Student: What is the starting design, and how does it sit on its target?

The target, the tail tube GTA-gp10-like protein from Rhizobium sp. BK313: MTKKIDELTDRVRDIDARCSVQELLIAQLLARVGIVTGDPHLFVNGVMQLVGNDLKDAAALVTNKEDAQRAAYALESFASFATMMQQALEVVPKN

The starting 85-residue minibinder: SEEAIERLEELMEQAENSEGWTDEEKLELFKELARALIELLEEDDEEEGDEDAFDKILKFLLEALDFFLENFSPESKEEEKKRRQ

Co-folded model of the target and the binder:
């Protein structure tokens, strides 16, 4: 029991670190592509809109508590990422 | 639990009255909604009927997403710029 808990804890930490690196990579790509488009704020908000719509569509199909939990964690992750991108874009001139 | 649901209802009322808030304030509210929803889901409370709690959780999930989509769309941003002019 304790050995399996330690193994799971290590796996969770590994997945968390991997997800964090992927989030940073995606944020950098979004910012750089947004600069290329000429309006980083508009571009990033458009991408976040597309993801938000996908999350809404998935949430509308949820039929059990386990899937609802998964959707809620996805929502928190989405909110945290949106906040990070908003802060990153604050150094980019508006207009 | 009833306390968690009341908190979510209060946050949604703030969302409905958030016209004129800054983007930062609206995003913070969106984060609070997501956090409160997770707290509701992590409560292992048999007191509530599973179907009633599940329906309320779904309602709040969809309302939170609607709040974000309504306030951070490209069209919403263009309307905001015009109003500030």

Tutor: All structures and effects here are computed by a model, not measured. The binder lays its second and third helices against a mostly helical site. From helix 2, Leu27, Phe30, Ala34, Ile38 and Leu41 follow the target from Gln86 back to Ala68. From helix 3, Leu61, Leu65 and Phe68 meet target Ala71, Leu75 and Phe78, while Phe54 and Leu58 lie against the target loop around Val62. Binder Glu42 hydrogen-bonds to target Tyr73, and binder Asp66 forms a salt bridge with target Lys56.

Student: What does L58F+L69A do in helix 3?

Tutor: It is predicted to impair binding, so the start remains the best design so far. Phe58 adds target Thr63 and Ala68 to its Val62 contact. But Leu69 lay across target Gln49, Gly52, Asn53 and Lys56, and alanine only grazes that surface. Binder Phe30 also loses its packing. Shortening Leu69 may be the cost, though the two mutations aren't separated.

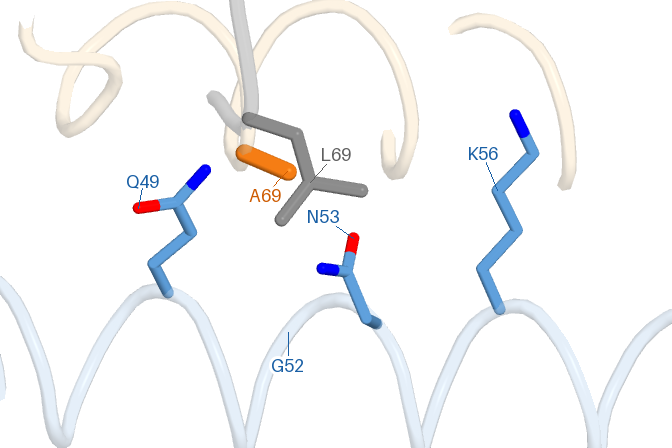
L69A near target Gln49, Gly52, Asn53 and Lys56, with the old side chain gray, the new one orange and target residues blue. Each close-up shows one of several predicted models, with close polar atoms joined by dashes; the text follows the consensus of the predictions, so the two can differ.

Student: And F68V, in the same helix?

Tutor: Predicted binding hardly changes, and the mutation is left behind. Valine keeps target Phe78 but no longer reaches Met48, which binder Phe72 now touches, perhaps in compensation. Binder Phe30 loses its packing here too, so that loss alone needn't be costly.

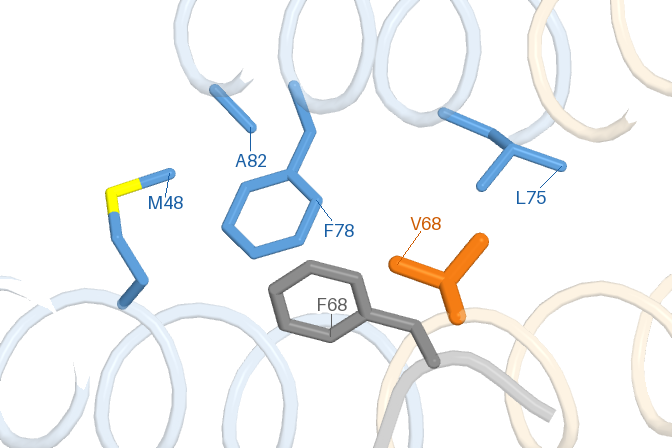
F68V beside target Met48, Leu75, Phe78 and Ala82.

Student: What about K31Q+A34E in helix 2?

Tutor: That design is far less likely to bind, by the model, and has no reliable placement. Lys31 rested on target Ala79 and Thr83, and Ala34 on Leu75 and Glu76. A glutamate at 34 plausibly crowds that spot and repels Glu76, but Gln31 may contribute.

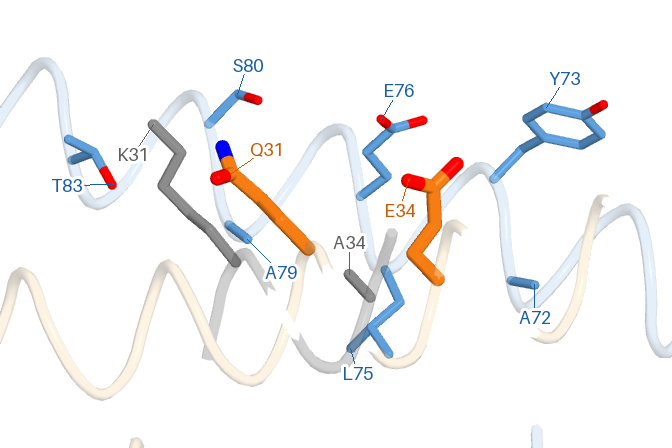
K31Q+A34E laid onto the earlier design's pose, near target Leu75, Glu76, Ala79 and Thr83.

Student: Does K77M, in helix 4, matter?

Tutor: The prediction stays level, so we keep the start. Lys77 only brushed target Asn45, and methionine finds no lasting partner, which suggests this position contributes little.

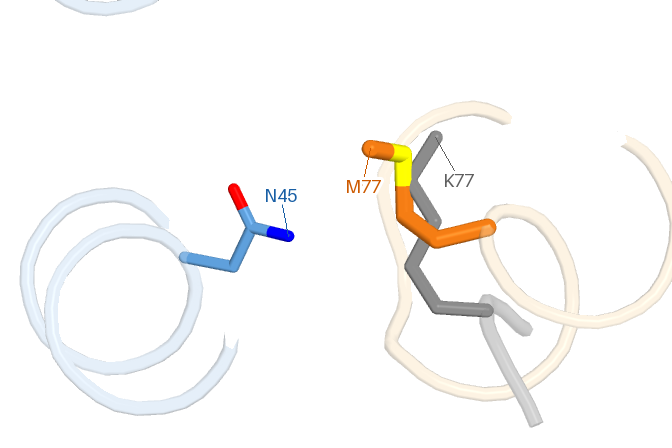
K77M near target Asn45.

Student: How does D23T+L27Y fare in helix 2?

Tutor: It is about as likely to bind, by the model, and isn't retained. Thr23 rests on target Gln86, which aspartate merely skimmed, and Tyr27 adds Thr83 to leucine's Ala82 and Gln86. Meanwhile binder Phe30 loses target Phe78, and binder Phe68 loses Met48, so gains and losses may cancel.

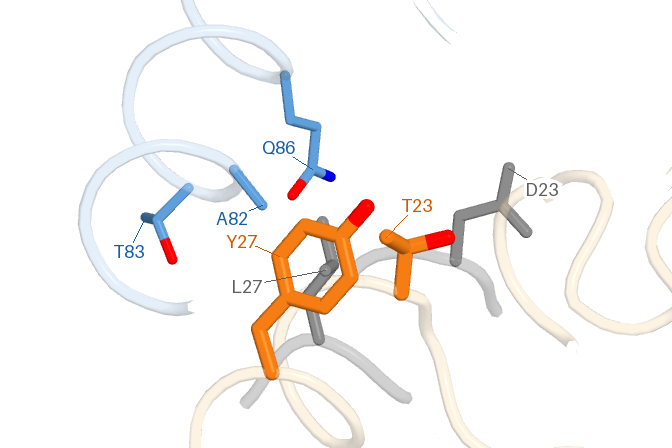
D23T+L27Y against target Ala82, Thr83 and Gln86.

Student: What comes of F54I+L61M in helix 3?

Tutor: The pair is predicted to improve binding and becomes the best design so far. Phe54 spread over target Val62 through Lys65 and Ala68, whereas Ile54 touches only Lys65. Met61 keeps target Ala71 and trades Leu75 for Ala72. Elsewhere, binder Arg35 settles against target Glu76, Leu62 against Lys56, and Phe68 against Ala82. A smaller residue and a more flexible one may let the helices seat better, but neither earns the credit alone.

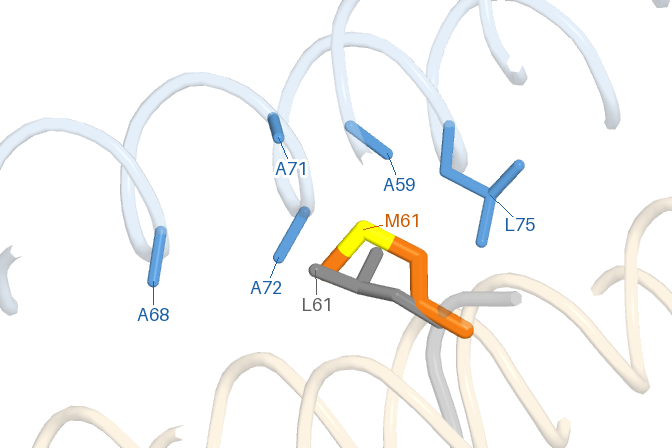
L61M among target Ala59, Ala68, Ala71, Ala72 and Leu75.

Student: Building on that, what about L27I+F68L?

Tutor: Predicted binding is essentially unchanged, and neither is kept. Ile27 touches target Ala82 and Gln86, as leucine did. Leu68 holds Phe78 but gives up Met48 and Ala82. As with valine, a smaller hydrophobic residue seems tolerated at 68.

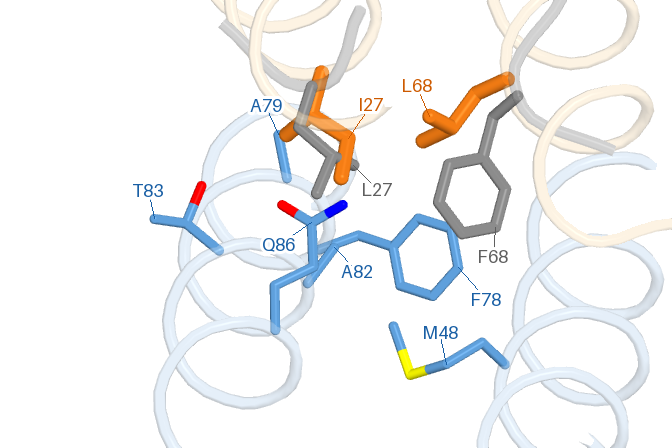
L27I+F68L near target Met48, Phe78, Ala82 and Gln86.

Student: And E6A+D23N, in helices 1 and 2?

Tutor: The model sees no real difference, so the best design so far stands. Position 6 has no persistent target contact with either residue, and Asn23 skims target Gln86 just as aspartate did. Neither charge appears important.

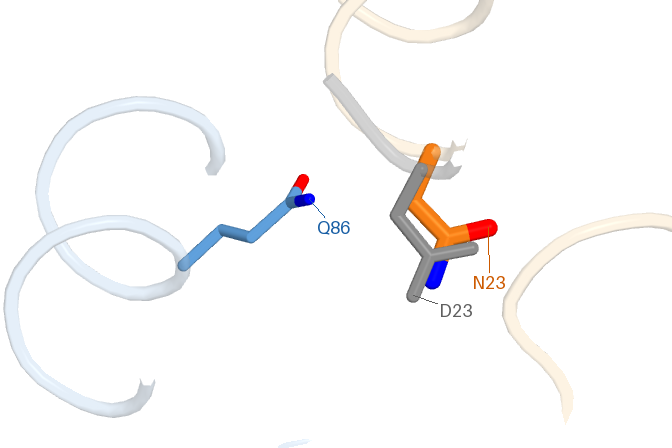
D23N beside target Gln86.

Student: What happens with I38W+E42T in helix 2?

Tutor: It is predicted to impair binding severely, leaving no trustworthy arrangement of the complex. Ile38 fitted against target Ala72, Tyr73 and Glu76, and Glu42 hydrogen-bonded to Tyr73. Tryptophan may be too bulky for that space, and threonine too short for that bond. Either or both could be responsible.

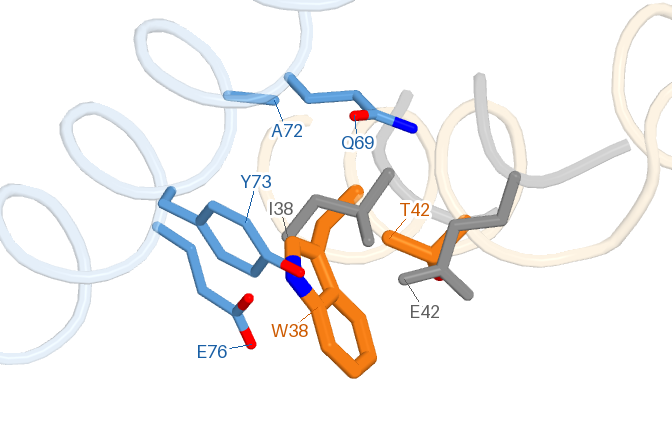
I38W+E42T near target Gln69, Ala72, Tyr73 and Glu76.

Student: How about R35E+F68Q, in helices 2 and 3?

Tutor: By the model, it is much less likely to bind, and its position is uncertain. Arg35 formed a salt bridge with target Glu76, so glutamate would turn attraction into repulsion. Glutamine at 68 would put a polar group where phenylalanine met target Met48, Phe78 and Ala82. Both are plausible causes.

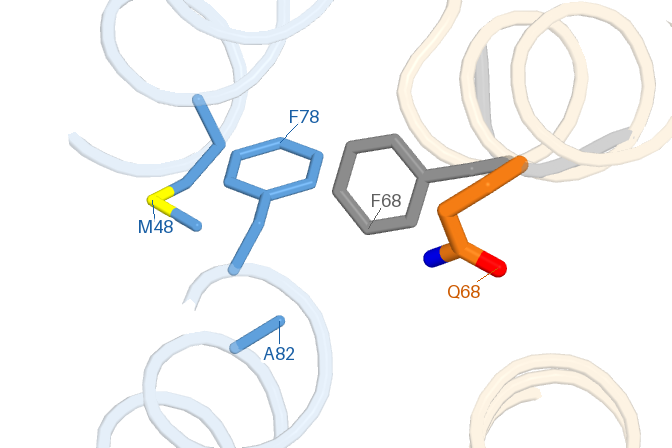
F68Q beside target Met48, Phe78 and Ala82.

Student: What does F30K do by itself in helix 2?

Tutor: It is predicted to impair binding greatly, and the model cannot place the binder with confidence. Phe30 covered target Leu75, Phe78 and Ala79. Since earlier designs tolerated losing those contacts, the likelier problem is burying a charge among nonpolar side chains.

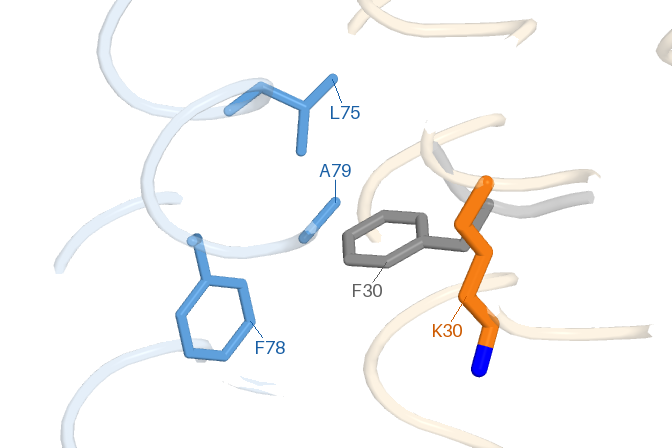
F30K near target Leu75, Phe78 and Ala79.

Student: And L58R in helix 3?

Tutor: This design is more likely to bind, by the model, and takes over as the best design so far. Leucine touched only target Val62. Arginine lies along Ala59 and Ala60 and hydrogen-bonds to the backbone of Val62, while binder Ile54 gains target Thr63. Arginine probably suits this spot because its long stem can pack against the helix end while its tip reaches an exposed backbone oxygen in the loop.

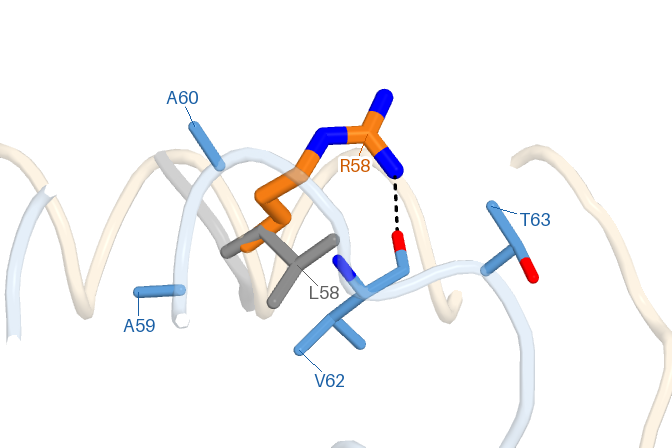
L58R beside target Ala59, Ala60, Val62 and Thr63.

Student: With Arg58 in place, what does F68Y+K81R do?

Tutor: It is predicted to improve binding, and both mutations join the best design so far. Tyr68 retains target Met48 and Phe78 and reaches Ala82, which phenylalanine had lost by this stage. Binder Phe72 gains a backbone hydrogen bond to target Gln49, and Pro74 nestles against that residue too. Position 81, in helix 4, has no stable target contact before or after. That makes tyrosine the likelier contributor, though it isn't isolated.

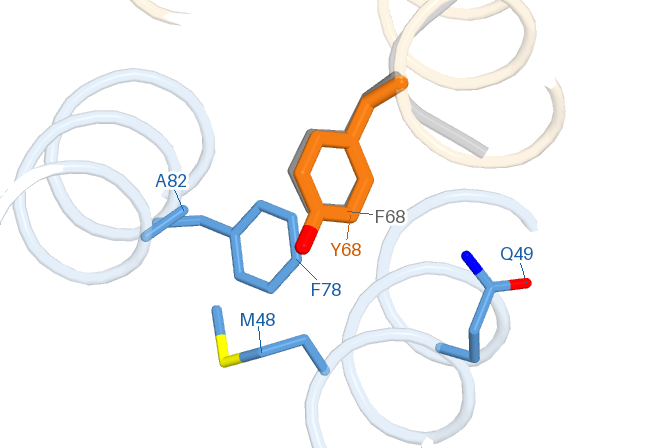
F68Y among target Met48, Gln49, Phe78 and Ala82.

Student: What about I57L+D66N in helix 3?

Tutor: Predicted binding holds steady, and neither is carried forward. Either residue at 57 only grazes target Ala68. Asn66 replaces the salt bridge to target Lys56 with a hydrogen bond, so a neutral polar partner seems sufficient.

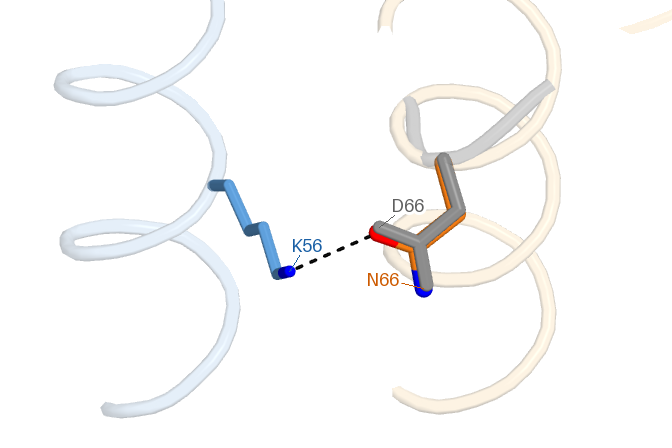
D66N beside target Lys56.

Student: And K59Q, also in helix 3?

Tutor: It is neither more nor less likely to bind, by the model, so Lys59 stays. Neither side chain engages the target consistently. Binder Pro74 slips off target Gln49 without evident cost.

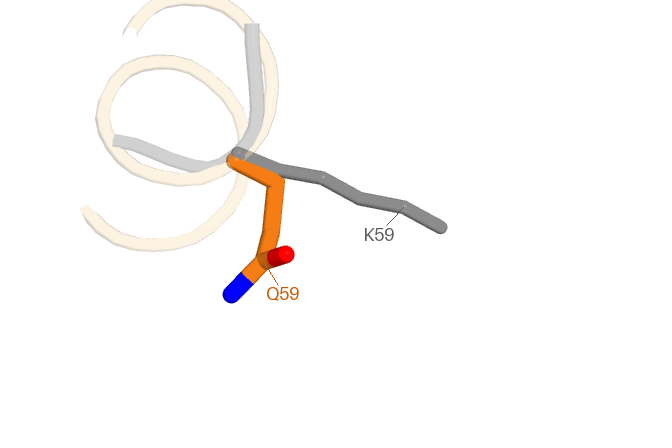
K59Q, with no target residue close enough to be drawn.

Student: What does F72R+S73T do at the end of helix 3 and the loop after it?

Tutor: The model makes it less likely to bind, and it is set aside. Arg72 hydrogen-bonds to target Gln86, but the backbone bond from Phe72 to target Gln49 disappears, and Thr73 loses serine's faint touch there. Binder Leu69 also loses its backbone bond to Gln49, and Pro74 its packing. The new bond apparently cannot repay the loosening around Gln49.

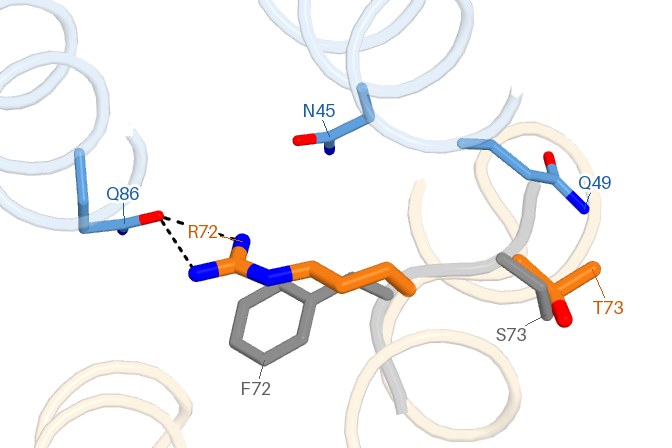
F72R+S73T near target Asn45, Gln49 and Gln86.

Student: How does L37G+Y68F fare?

Tutor: It is predicted to impair binding, so neither mutation stays. Phe68 touches target Met48, Phe78 and Ala82, just as tyrosine did. Leu37 only brushed target Ala72 and Leu75, and glycine makes no lasting contact. These small differences explain little. Glycine may destabilize helix 2, where binder Leu41 loses a backbone bond to target Lys65, or tyrosine's hydroxyl may matter.

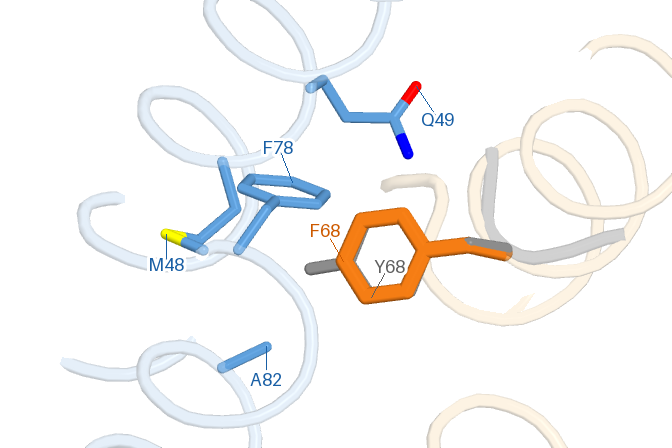
Y68F beside target Met48, Gln49, Phe78 and Ala82.

Student: Which design is best overall?

Tutor: The one carrying F54I+L58R+L61M+F68Y+K81R. It is far more likely to bind than the start, by the model, and its interface is predicted with confidence.

Its sequence: SEEAIERLEELMEQAENSEGWTDEEKLELFKELARALIELLEEDDEEEGDEDAIDKIRKFMLEALDFYLENFSPESKEEERKRRQ

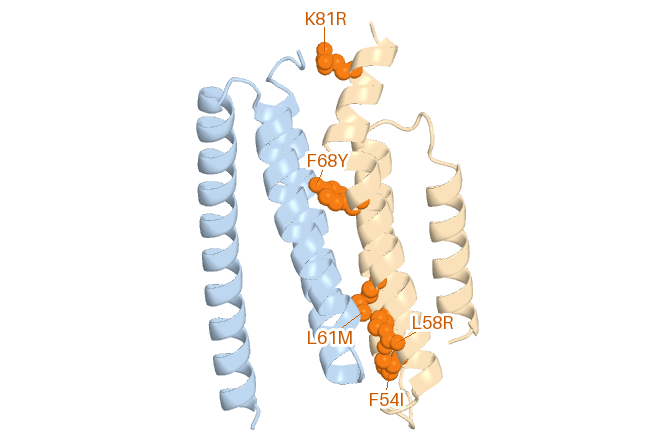
The whole final complex, with the target pale blue, the binder pale orange and side chains that differ from the start as orange spheres.

Student: So what does this target want from a binder?

Tutor: The predictions favor a nonpolar center over target Leu75, Phe78 and Ala79, supplied by binder Phe30, a small Ala34 and Leu65, with Ile38 and Met61 extending it toward Ala71 and Ala72. Position 68 tolerates several hydrophobic residues, with tyrosine in the best design, and 27 accepts leucine, isoleucine or tyrosine.

Around that center, they favor arginine at 58 for the backbone of target Val62, with Ile54 alongside, and binder Leu69 and Phe72 holding target Gln49. The best design also pairs Arg35 with target Glu76 and Glu42 with Tyr73, while aspartate or asparagine at 66 serves target Lys56. Binder positions 6, 23, 59 and 77 appear permissive.

The clearest thing to avoid is lysine at 30. On the less certain evidence of paired mutations, the predictions also disfavor acids at 34 or 35 facing target Glu76, great bulk at 38, a polar amide at 68, glycine at 37, and changes that loosen the hold on target Gln49.